# Two helices against a DUF429 domain: a residue-by-residue account

The target is a DUF429 domain-containing protein from an archaeon.

Target sequence: MYCGIDVGLKKCHAALISDRLEFVGDYTELDLDNVRVTGIDAPLSFPAKGSLRECERLLLKMGIRLFPSGAPFFRGIALRGMEIAEELRSKGVEVYEVYPYATRVILNIAPKAKKHTKSGLEEIRAELSRWVEIPELSHDEVDAVIAALTVKLFSEGMGVKLEGIDGSIVVPKGRVQLSLNP

The starting design is a 66-residue minibinder.

Starting design: QLFFDDDDDDDDDDDDDDDDDEQTNIMVTRQALDKLGLSGVSKEAFKVIYKLFKPYFKEMDKEAKQ

In silico complex, binder last:
């Protein structure tokens, strides 16, 4: 099964999917026995120089805005993501960095919805149902599901790894994505 | 309606197409704050934090243009 993790300093949310939602909740409650591939919504590396990694510059050229991994204010999130990645890899889990907003833009899953509103979350849930049906969830839990969907699509050959010298981000294939990954 | 309009900074008024970029920058900033456990910050605190990120948004604009 495919896992997605929404990283936060106070709480990390995890989702586990197959063809359907199997688990959503606190990362500390996740049963790792069924986890083979995980998408983590946090920087898993720091820029070689400046505030942006090469993979982030690729996203920006695609019109997908982001929060720079090199911003000092965000360092705690990156360190927490790296800690989780190391824990999962030590148990034989494949781990990839993902960015749920990029996935929503590329798959056209309500990319302009205000996800911190009830109506925006409902728009996202309705469009996401093409891939996985979910109940009413928090915006953090929805992000965890989309992270899981991203690595599921990648494992099925429907994703690409945007890679540079200082990290990588996995996204679904799209019309623009197919031109970036020969 | 928008909190940062009260700052007398009108960078987003130079071009109507920049409204989507400004809303996206707000969304990106709010996502970062949410991950840090700071989703409940005041309107005033958000304005201060957003101003601190303006150099990053300007750098991102340059990268988007290549």
């Amino acid at each position: 099964m495919y896992c997605g993790i929404d990283v936060g300093l106070k709480k990390c949310h995890a989702a586990l999917i197959s063809d359907r939602l199997e688990f959503v909740g606190d990362y500390t409650e996740l049963d790792l026995d069924n986890v083979r591939v995980t998408g983590i919504d946090a920087p898993l590396s720091f820029p070689a120089k400046g505030s942006l990694r090469e993979c982030e510059r690729l996203l920006l050229k695609m019109g997908i805005r982001l929060f720079p991994s090199g911003a000092p204010f965000f360092r705690g999130i990156a360190l927490r993501g790296m800690e989780i990645a190391e824990e999962l890899r030590s148990k034989g889990v494949e781990v990839y960095e993902v960015y749920p907003y990029a996935t929503r833009v590329i798959l056209n899953i309500a990319p302009k919805a205000k996800k911190h509103t009830k109506s925006g979350l409902e728009e996202i849930r309705a469009e996401l149902s093409r891939w996985v049906e979910i109940p009413e969830l928090s915006h953090d839990e929805v992000d965890a599901v989309i992270a899981a969907l991203t690595v599921k699509l990648f494992s099925e050959g429907m994703g690409v790894k945007l890679e540079g010298i200082d990290g990588s981000i996995v996204v679904p294939k799209g019309r623009v994505q197919l031109s970036l990954n020969p | 309606q928008l909190f940062f309009d009260d700052d007398d900074d009108d960078d987003d008024d130079d071009d109507d197409d920049d409204d989507d970029d400004e809303q996206t920058n707000i969304m990106v900033t709010r996502q970062a704050l949410d991950k840090l456990g700071l989703s409940g910050v005041s309107k005033e605190a958000f304005k201060v934090i957003y101003k601190l990120f303006k150099p990053y948004f300007k750098e991102m604009d340059k990268e988007a243009k290549q």

Every structure and every verdict on binding here is computed; nothing has been measured at the bench.

The binder opens with a long acidic tail and then lays two helices on the target. Helix 1 carries Lys35, which forms salt bridges with the target's Asp6 and Asp41, hydrogen-bonds through its side chain to the backbone of Val7 and Asp41, and pairs backbone to backbone with Leu9. Around it, binder residues Val28, Ala32 and Leu36 cover a greasy patch that includes the target's Leu66, Phe67, Phe73, Phe74 and Ile77. Helix 2 adds Phe53, Tyr56 and Met60 on the same patch, while binder Asp61 forms a salt bridge with the target's Arg65.

Each mutant below is compared with the incumbent, the best design so far, and replaces it only if predicted to do better.

## 1. T24E/M60Y/Q66Y

Binder Thr24 rests against the target's Arg65 and Tyr101. Met60, on helix 2, reaches Leu52, Leu60, Arg65, Leu66 and Pro68, and Gln66, at the chain's end, only grazes Lys61. The interface of this mutant is predicted to be worse than the incumbent's, so the starting design stays. Glu24 does gain hydrogen bonds to Tyr101 and the backbone of Arg65. Tyr60, however, loses Arg65 and Pro68 while hydrogen-bonding to the backbone of Leu66, and Tyr66 finds no steady partner. The bulkier, more polar ring may suit this greasy spot less well than methionine, though the three edits are not separated.

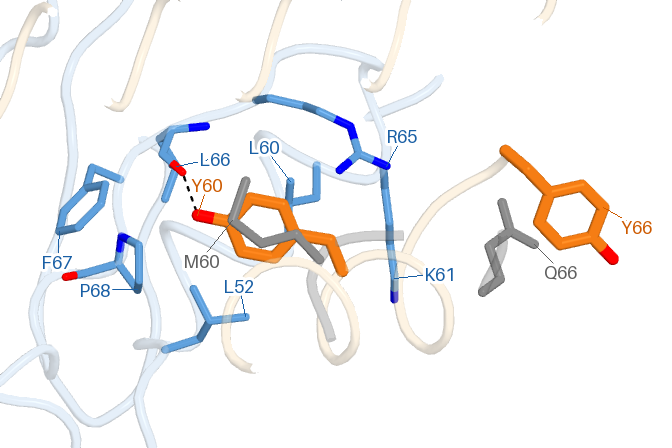
Close-up of M60Y and Q66Y near target residues Leu52, Leu60, Arg65, Leu66 and Pro68, with the old side chains gray, the new ones orange and the target's residues blue. Only one of the repeated predictions is pictured each time, with dashes for its possible hydrogen bonds; the description keeps to bonds found in a majority of the models.

## 2. A32L/F53M/E63Y

Ala32 touches the target's Phe67 and Phe74, Phe53 sits on Phe67 and Phe73, and Glu63, near the end of helix 2, lies along Arg57. Relative to the incumbent, the mutant is predicted to leave complex formation about unchanged, and it is not carried forward. Leu32 adds Phe73 to its contacts, Met53 keeps both phenylalanines, and Tyr63 spreads over Leu52, Arg57 and Leu60. Against that, the unedited Gln31 loses its hydrogen bond to the target's Lys115, and Lys35 and Leu36 each lose a phenylalanine contact. Gains and losses may simply cancel.

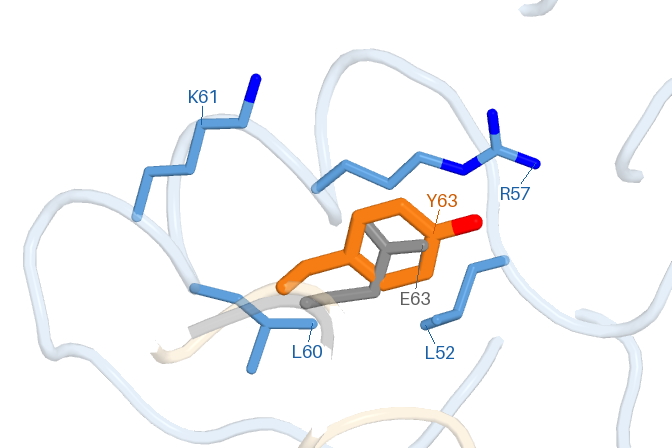
Close-up of E63Y near target residues Leu52, Arg57, Leu60 and Lys61.

## 3. D34S/K35L/F53L

Asp34 lies against the target's His139 but close to the like-charged Asp140. Lys35 makes the polar network described above, and Phe53 covers Phe67 and Phe73. All told, this mutant is predicted to bind far more weakly, and the incumbent stands. The model no longer places the binder with confidence, so there are no new contacts to read. A likely contributor is Leu35, which cannot offer a positive charge to the target's Asp6 and Asp41, but the other two edits may share the blame.

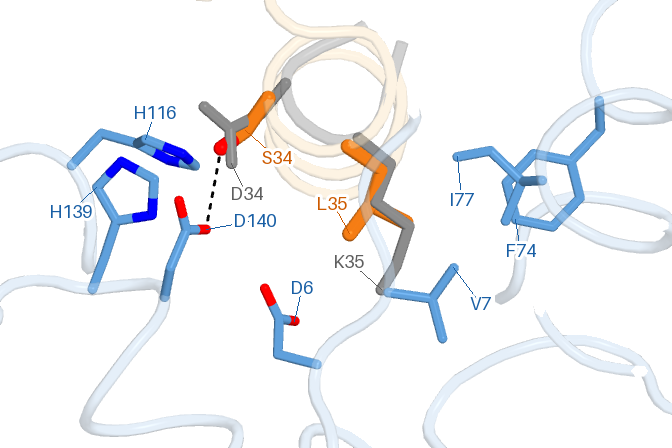
Close-up of K35L and D34S near target residues Asp6, Val7, Phe74, Ile77, His139 and Asp140.

## 4. M27T/A32I/M60W

Met27 touches the target's Tyr101, Ala32 meets Phe67 and Phe74, and Met60 covers the Leu52 to Pro68 surface. The interface is predicted to be far worse than the incumbent's, which is kept. Thr27 and Ile32 hold the same partners as before. Trp60 gives up Leu52, gains Phe67 and hydrogen-bonds to the backbone of Leu66, and binder Asp21 picks up a salt bridge with Arg65. Gln31 loses Lys115 altogether, and Lys35 loses Phe74. These shifts do not obviously account for so large a drop.

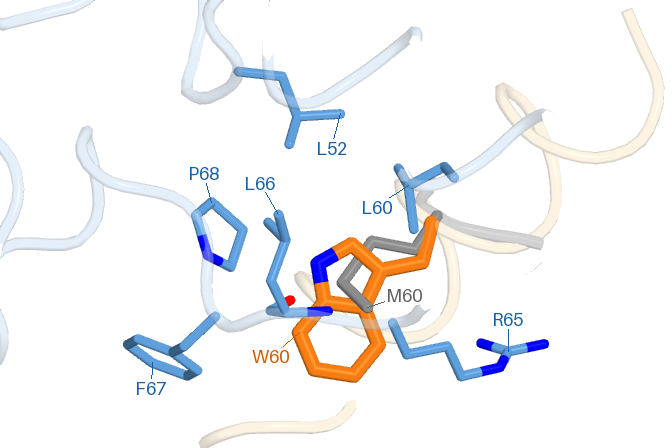
Close-up of M60W near target residues Leu52, Leu60, Arg65, Leu66, Phe67 and Pro68.

## 5. A32G/E63K

Again Ala32 sits on the target's Phe67 and Phe74, and Glu63 beside Arg57. Relative to the incumbent, the mutant is predicted to disfavor complex formation strongly, and it is dropped. The pose is too uncertain to yield contacts. Lys63 would bring a positive charge towards the target's Arg57, a plausible source of repulsion, while Gly32 removes a small greasy contact; the pair cannot be untangled.

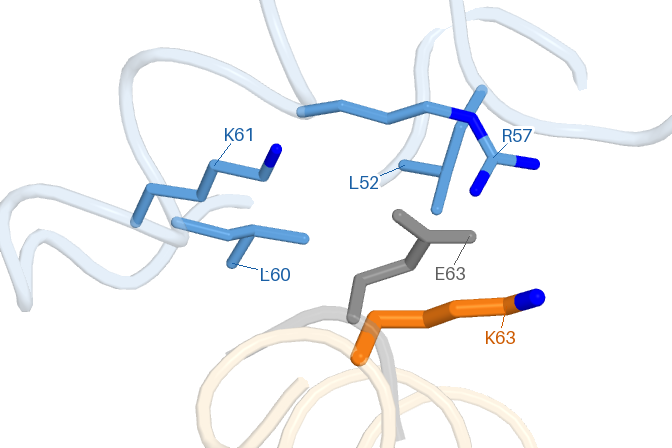
Close-up of E63K near target residues Leu52, Arg57, Leu60 and Lys61.

## 6. D21H/T24E

Asp21, just ahead of helix 1, has no steady contact with the target, and Thr24 touches Arg65 and Tyr101. All told, this mutant is predicted to bind more strongly, and it becomes the incumbent. His21 now lies against Arg65, while Glu24 rests on Arg65 and hydrogen-bonds to Tyr101. A negative charge beside Arg65 is a reasonable fit, but Glu24 also featured in the first mutant, which fared worse, so the benefit belongs to the pair.

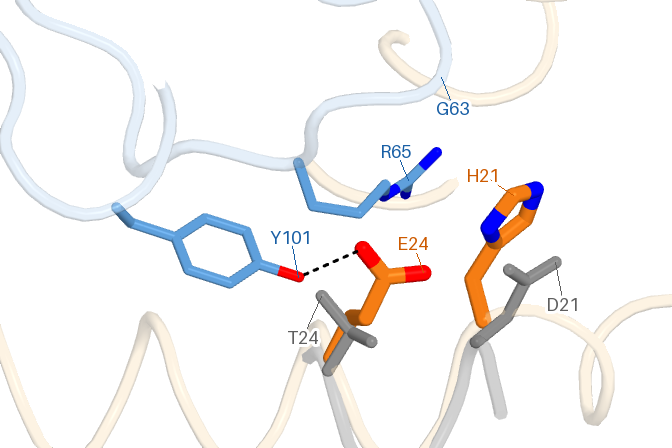
Close-up of T24E and D21H near target residues Arg65 and Tyr101.

## 7. V28G/K35V

In the new incumbent, Val28 covers the target's Arg65 and Leu66, and Lys35 keeps its salt bridges to Asp6 and Asp41. The interface of this mutant is predicted to be worse than the incumbent's, which remains in place. Gly28 retains only a faint touch on Phe67. Val35 keeps the backbone pairing with Leu9 and contact with Ile77, but every side-chain polar bond is gone. Leaving two target aspartates without their positive partner probably hurts, with the loss of Val28's bulk perhaps adding to it.

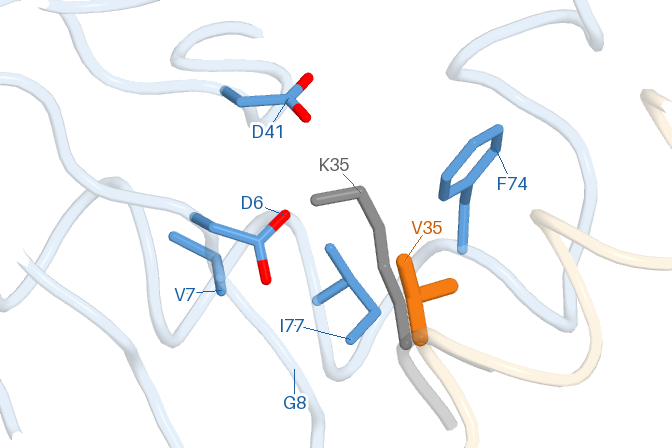
Close-up of K35V near target residues Asp6, Val7, Asp41, Phe74 and Ile77.

## 8. Q31D/D34S

Gln31 hydrogen-bonds to the target's Lys115 and lies against it; Asp34 touches His139 near Asp140. Relative to the incumbent, complex formation is predicted to be about unaffected, and the mutant is not adopted. Asp31 forms a salt bridge with Lys115 but also sits near the target's Asp143, while Ser34 makes only faint contacts with His116, His139 and Asp140. The new attraction and the new repulsion at position 31 may offset each other.

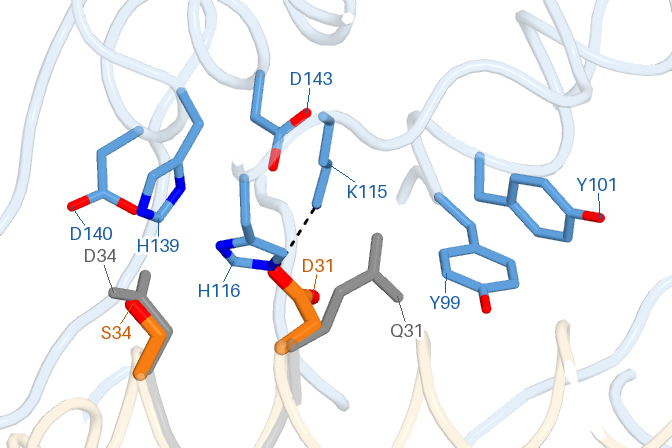
Close-up of Q31D and D34S near target residues Lys115, His116, His139, Asp140 and Asp143.

## 9. M27D/A32L/M60A

Met27 touches the target's Tyr101, Ala32 meets Phe67 and Phe74, and Met60 spans Leu52, Leu60, Arg65, Leu66 and Pro68. All told, this mutant is predicted to bind more strongly, and it takes over as the incumbent. Asp27 leaves Tyr101 and comes only loosely near Lys114, Leu32 holds both phenylalanines, and Ala60 keeps just Leu52 and Pro68. Elsewhere, Val28 gains Phe67 and Gln31 gains a hydrogen bond to Asp143. Leucine offers the phenylalanines more greasy surface than alanine, a likely help, though no single edit is isolated.

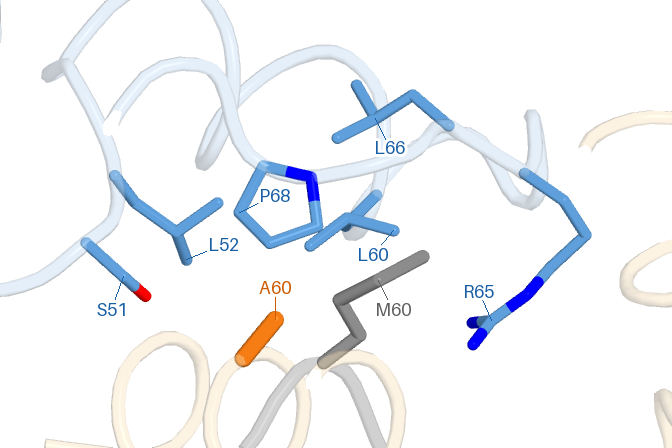
Close-up of M60A near target residues Leu52, Leu60, Arg65, Leu66 and Pro68.

## 10. D14E/E59Q

Neither Asp14, in the acidic tail, nor Glu59, on helix 2, has a steady target contact. The interface is predicted to be about equal to the incumbent's, which stays. Glu14 still touches nothing, and Gln59 just brushes the target's Ser51. With so little contact before or after, a flat result is unsurprising.

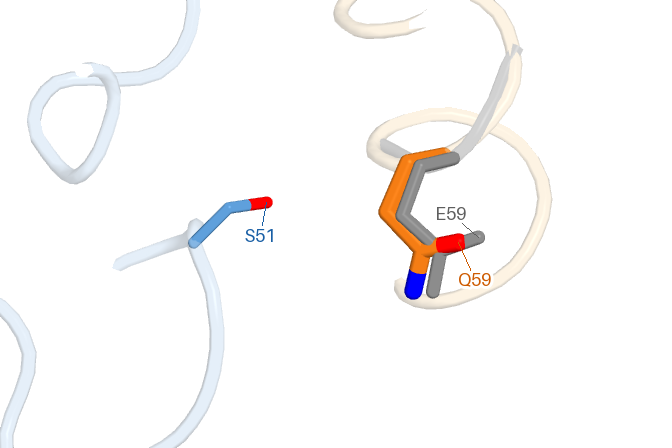
Close-up of E59Q near target residue Ser51.

## 11. H21W/G37T

His21 lies against the target's Arg65, and Gly37, in the loop after helix 1, only skims Lys10. Relative to the incumbent, the mutant is predicted to disfavor complex formation, and it is set aside. Trp21 still covers Arg65, and Thr37 makes fuller contact with Lys10. The one recorded loss is the hydrogen bond from Gln31 to Asp143, so the contacts leave the decline largely unexplained.

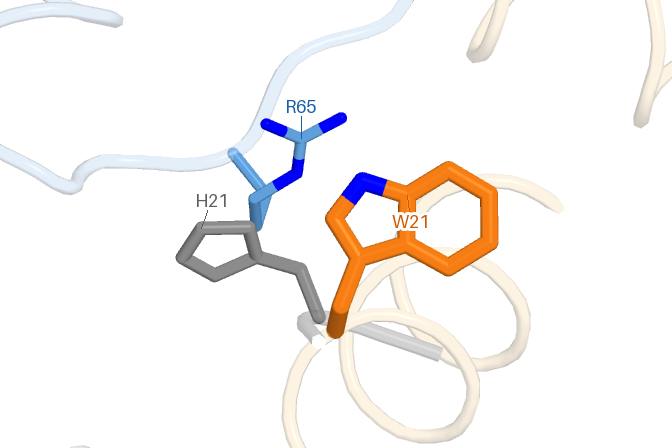
Close-up of H21W near target residue Arg65.

## 12. D14E/V28I/R30Y

Asp14 is free of the target, Val28 covers Arg65, Leu66 and Phe67, and Arg30 rests on His116. All told, this mutant is predicted to bind about as well as the incumbent, which is retained. Ile28 keeps Arg65 and Leu66 but loses Phe67, Tyr30 stays on His116, and Glu14 remains idle. Isoleucine is greasy like valine, and tyrosine's ring can cover the histidine much as arginine does, which may be why little changes.

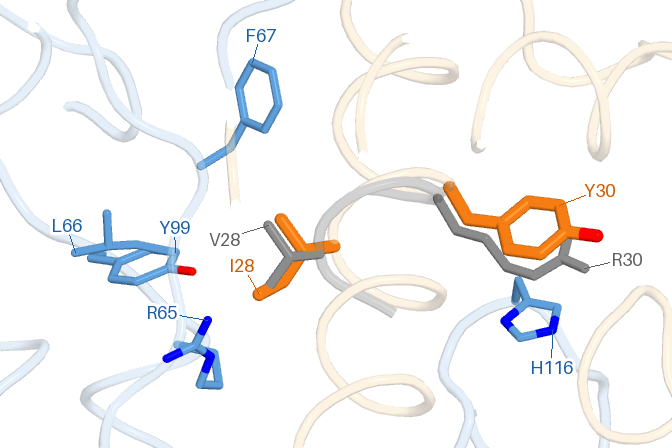
Close-up of V28I and R30Y near target residues Arg65, Leu66, Phe67 and His116.

## 13. F3L/D13I/D14E

All three positions lie in the N-terminal tail, and none has a steady contact with the target. The interface is predicted to be about equal to the incumbent's, and the incumbent stays. Leu3 now touches the target's Lys118 and Leu121, binder Gln1 reaches Ser138, and binder Asp6 hydrogen-bonds to Ser119; positions 13 and 14 remain unengaged. The contacts do not show why these additions bring no predicted gain.

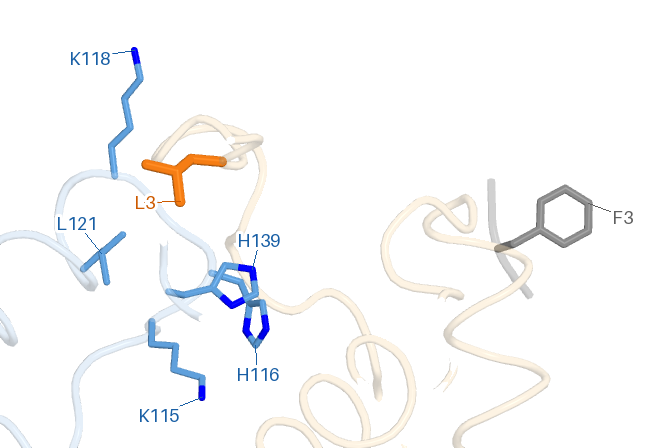
Close-up of F3L near target residues Lys115, His116, Lys118, Leu121 and His139, with the old binder laid onto the new pose.

## 14. F3L/Q23K/Q31D

Phe3 is unengaged, Gln23 only skims the target's Lys114, and Gln31 hydrogen-bonds to Lys115 and Asp143. Relative to the incumbent, the mutant is predicted to leave complex formation about unchanged, and it is not carried forward. Leu3 has no steady partner this time, and Lys23 still skims Lys114. Asp31 trades its bond to Asp143 for a salt bridge with Lys115 and a hydrogen bond to His116, perhaps an even exchange.

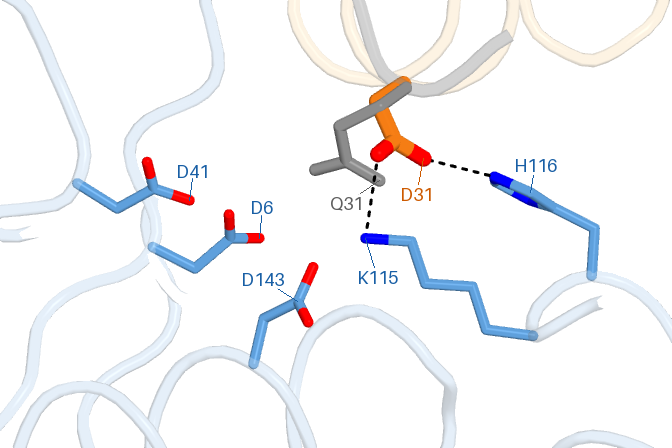
Close-up of Q31D near target residues Lys115, His116 and Asp143.

## 15. L32D/Y56R/E63I

Leu32 sits on the target's Phe67 and Phe74, and Tyr56 covers Phe67, Ala71, Pro72 and Phe73. Glu63 now lies on Gly50 and Ser51, its side chain hydrogen-bonded to Ser51 and the backbone of Leu52 and its own backbone bonded to Arg57. All told, this mutant is predicted to bind far more weakly, and the incumbent holds. No trustworthy pose remains to inspect. Placing charges at positions 32 and 56, against a greasy surface, is a likely cause, with the loss of Glu63's polar bonds possibly contributing.

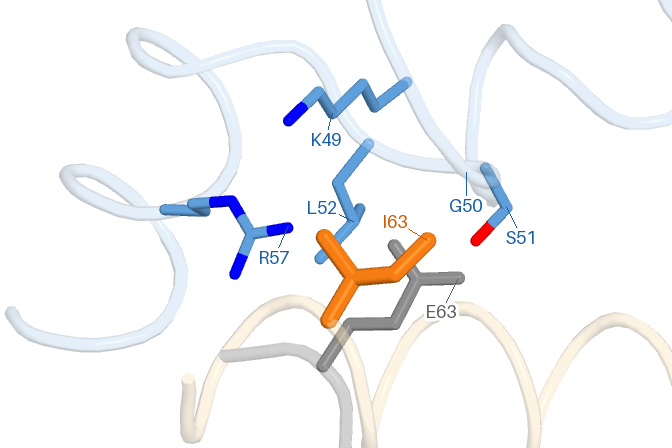
Close-up of E63I near target residues Gly50, Ser51, Leu52 and Arg57, with the variant laid onto the earlier design's pose.

## 16. Q31D/V48E

Gln31 bridges the target's Lys115 and Asp143, while Val48, on helix 2, touches nothing on the target. The interface is predicted to be about equal to the incumbent's, which is kept. Asp31 forms a salt bridge with Lys115 but sits near the like-charged Asp143, a probable trade-off, and Glu48 remains clear of the target.

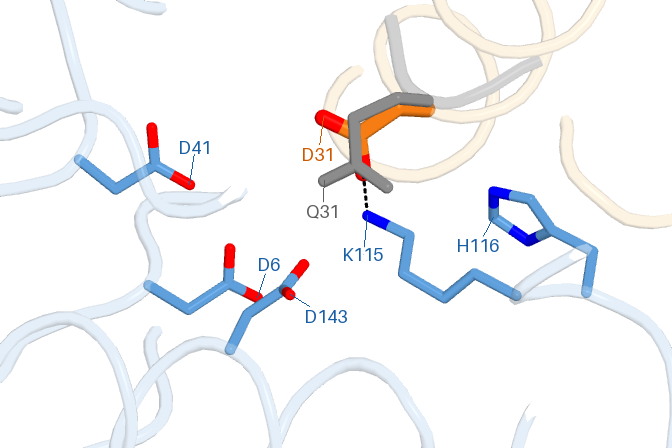
Close-up of Q31D near target residues Lys115, His116 and Asp143.

## 17. V28I/R30Y

Val28 covers the target's Arg65, Leu66 and Phe67, and Arg30 rests on His116. Relative to the incumbent, complex formation is predicted to be about unaffected, so the incumbent is retained. As in the earlier mutant that also carried D14E, Ile28 loses Phe67 and Tyr30 keeps His116. The side chains are probably similar enough in the role each plays.

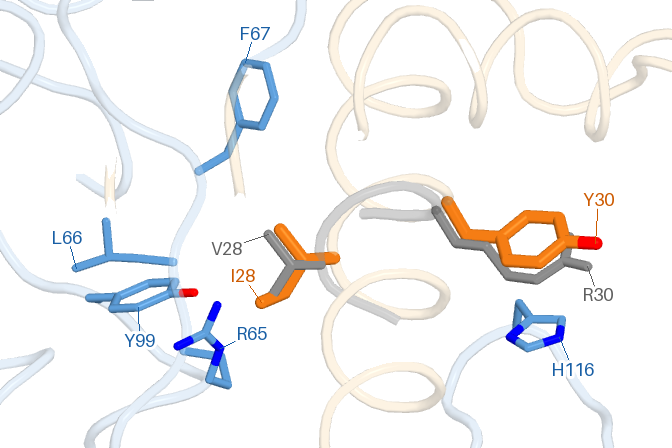
Close-up of V28I and R30Y near target residues Arg65, Leu66, Phe67 and His116.

## The best design and what the target wants

The best design overall is the incumbent from mutant 9, which combines D21H/T24E with M27D/A32L/M60A and is predicted to bind better than the start.

Final design: QLFFDDDDDDDDDDDDDDDDHEQENIDVTRQLLDKLGLSGVSKEAFKVIYKLFKPYFKEADKEAKQ

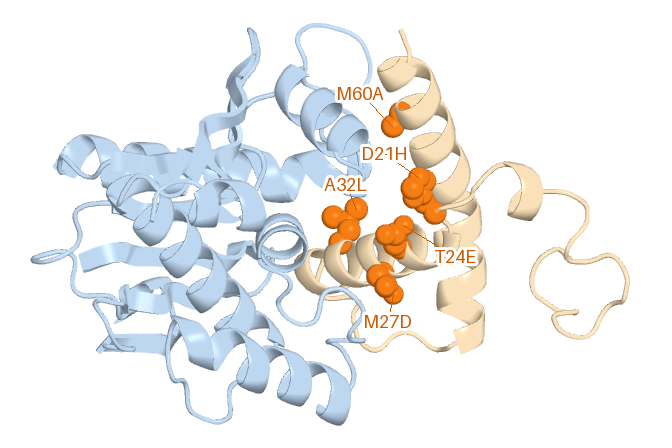
The whole final complex, with the target pale blue, the binder pale orange and the side chains that differ from the start shown as orange spheres.

The predictions favor a lysine at position 35, facing the target's Asp6 and Asp41. Both greasy replacements fared worse, though always alongside other edits. Next to it, position 32 wants a modest greasy side chain over Phe67 and Phe74: leucine appears in a neutral mutant and a better one, while glycine, isoleucine and aspartate all appear in much weaker ones. Position 28 accepts valine or isoleucine; glycine was tried only alongside the loss of Lys35.

On helix 2, Phe53 and Tyr56 cover the phenylalanine patch. Methionine at 53 came through in a neutral mutant, whereas arginine at 56 belongs to a failed one. Position 60 seems to prefer something without a large ring, since tyrosine and tryptophan appear only in weaker mutants and alanine in a stronger one. At 63, glutamate is the safer choice near Arg57: tyrosine was tolerated, but lysine and isoleucine accompanied large losses.

Around Arg65, His21 and Glu24 work as a pair, and Asp61 supplies a salt bridge that was never tested by mutation. Position 31 takes glutamine or aspartate equally well, and position 30 arginine or tyrosine. Changes at 14, 48 and 59, which hardly meet the target, brought no predicted gain. What to avoid, then, is charge against the phenylalanine patch, loss of the positive charge at 35, and added positive charge near Arg57.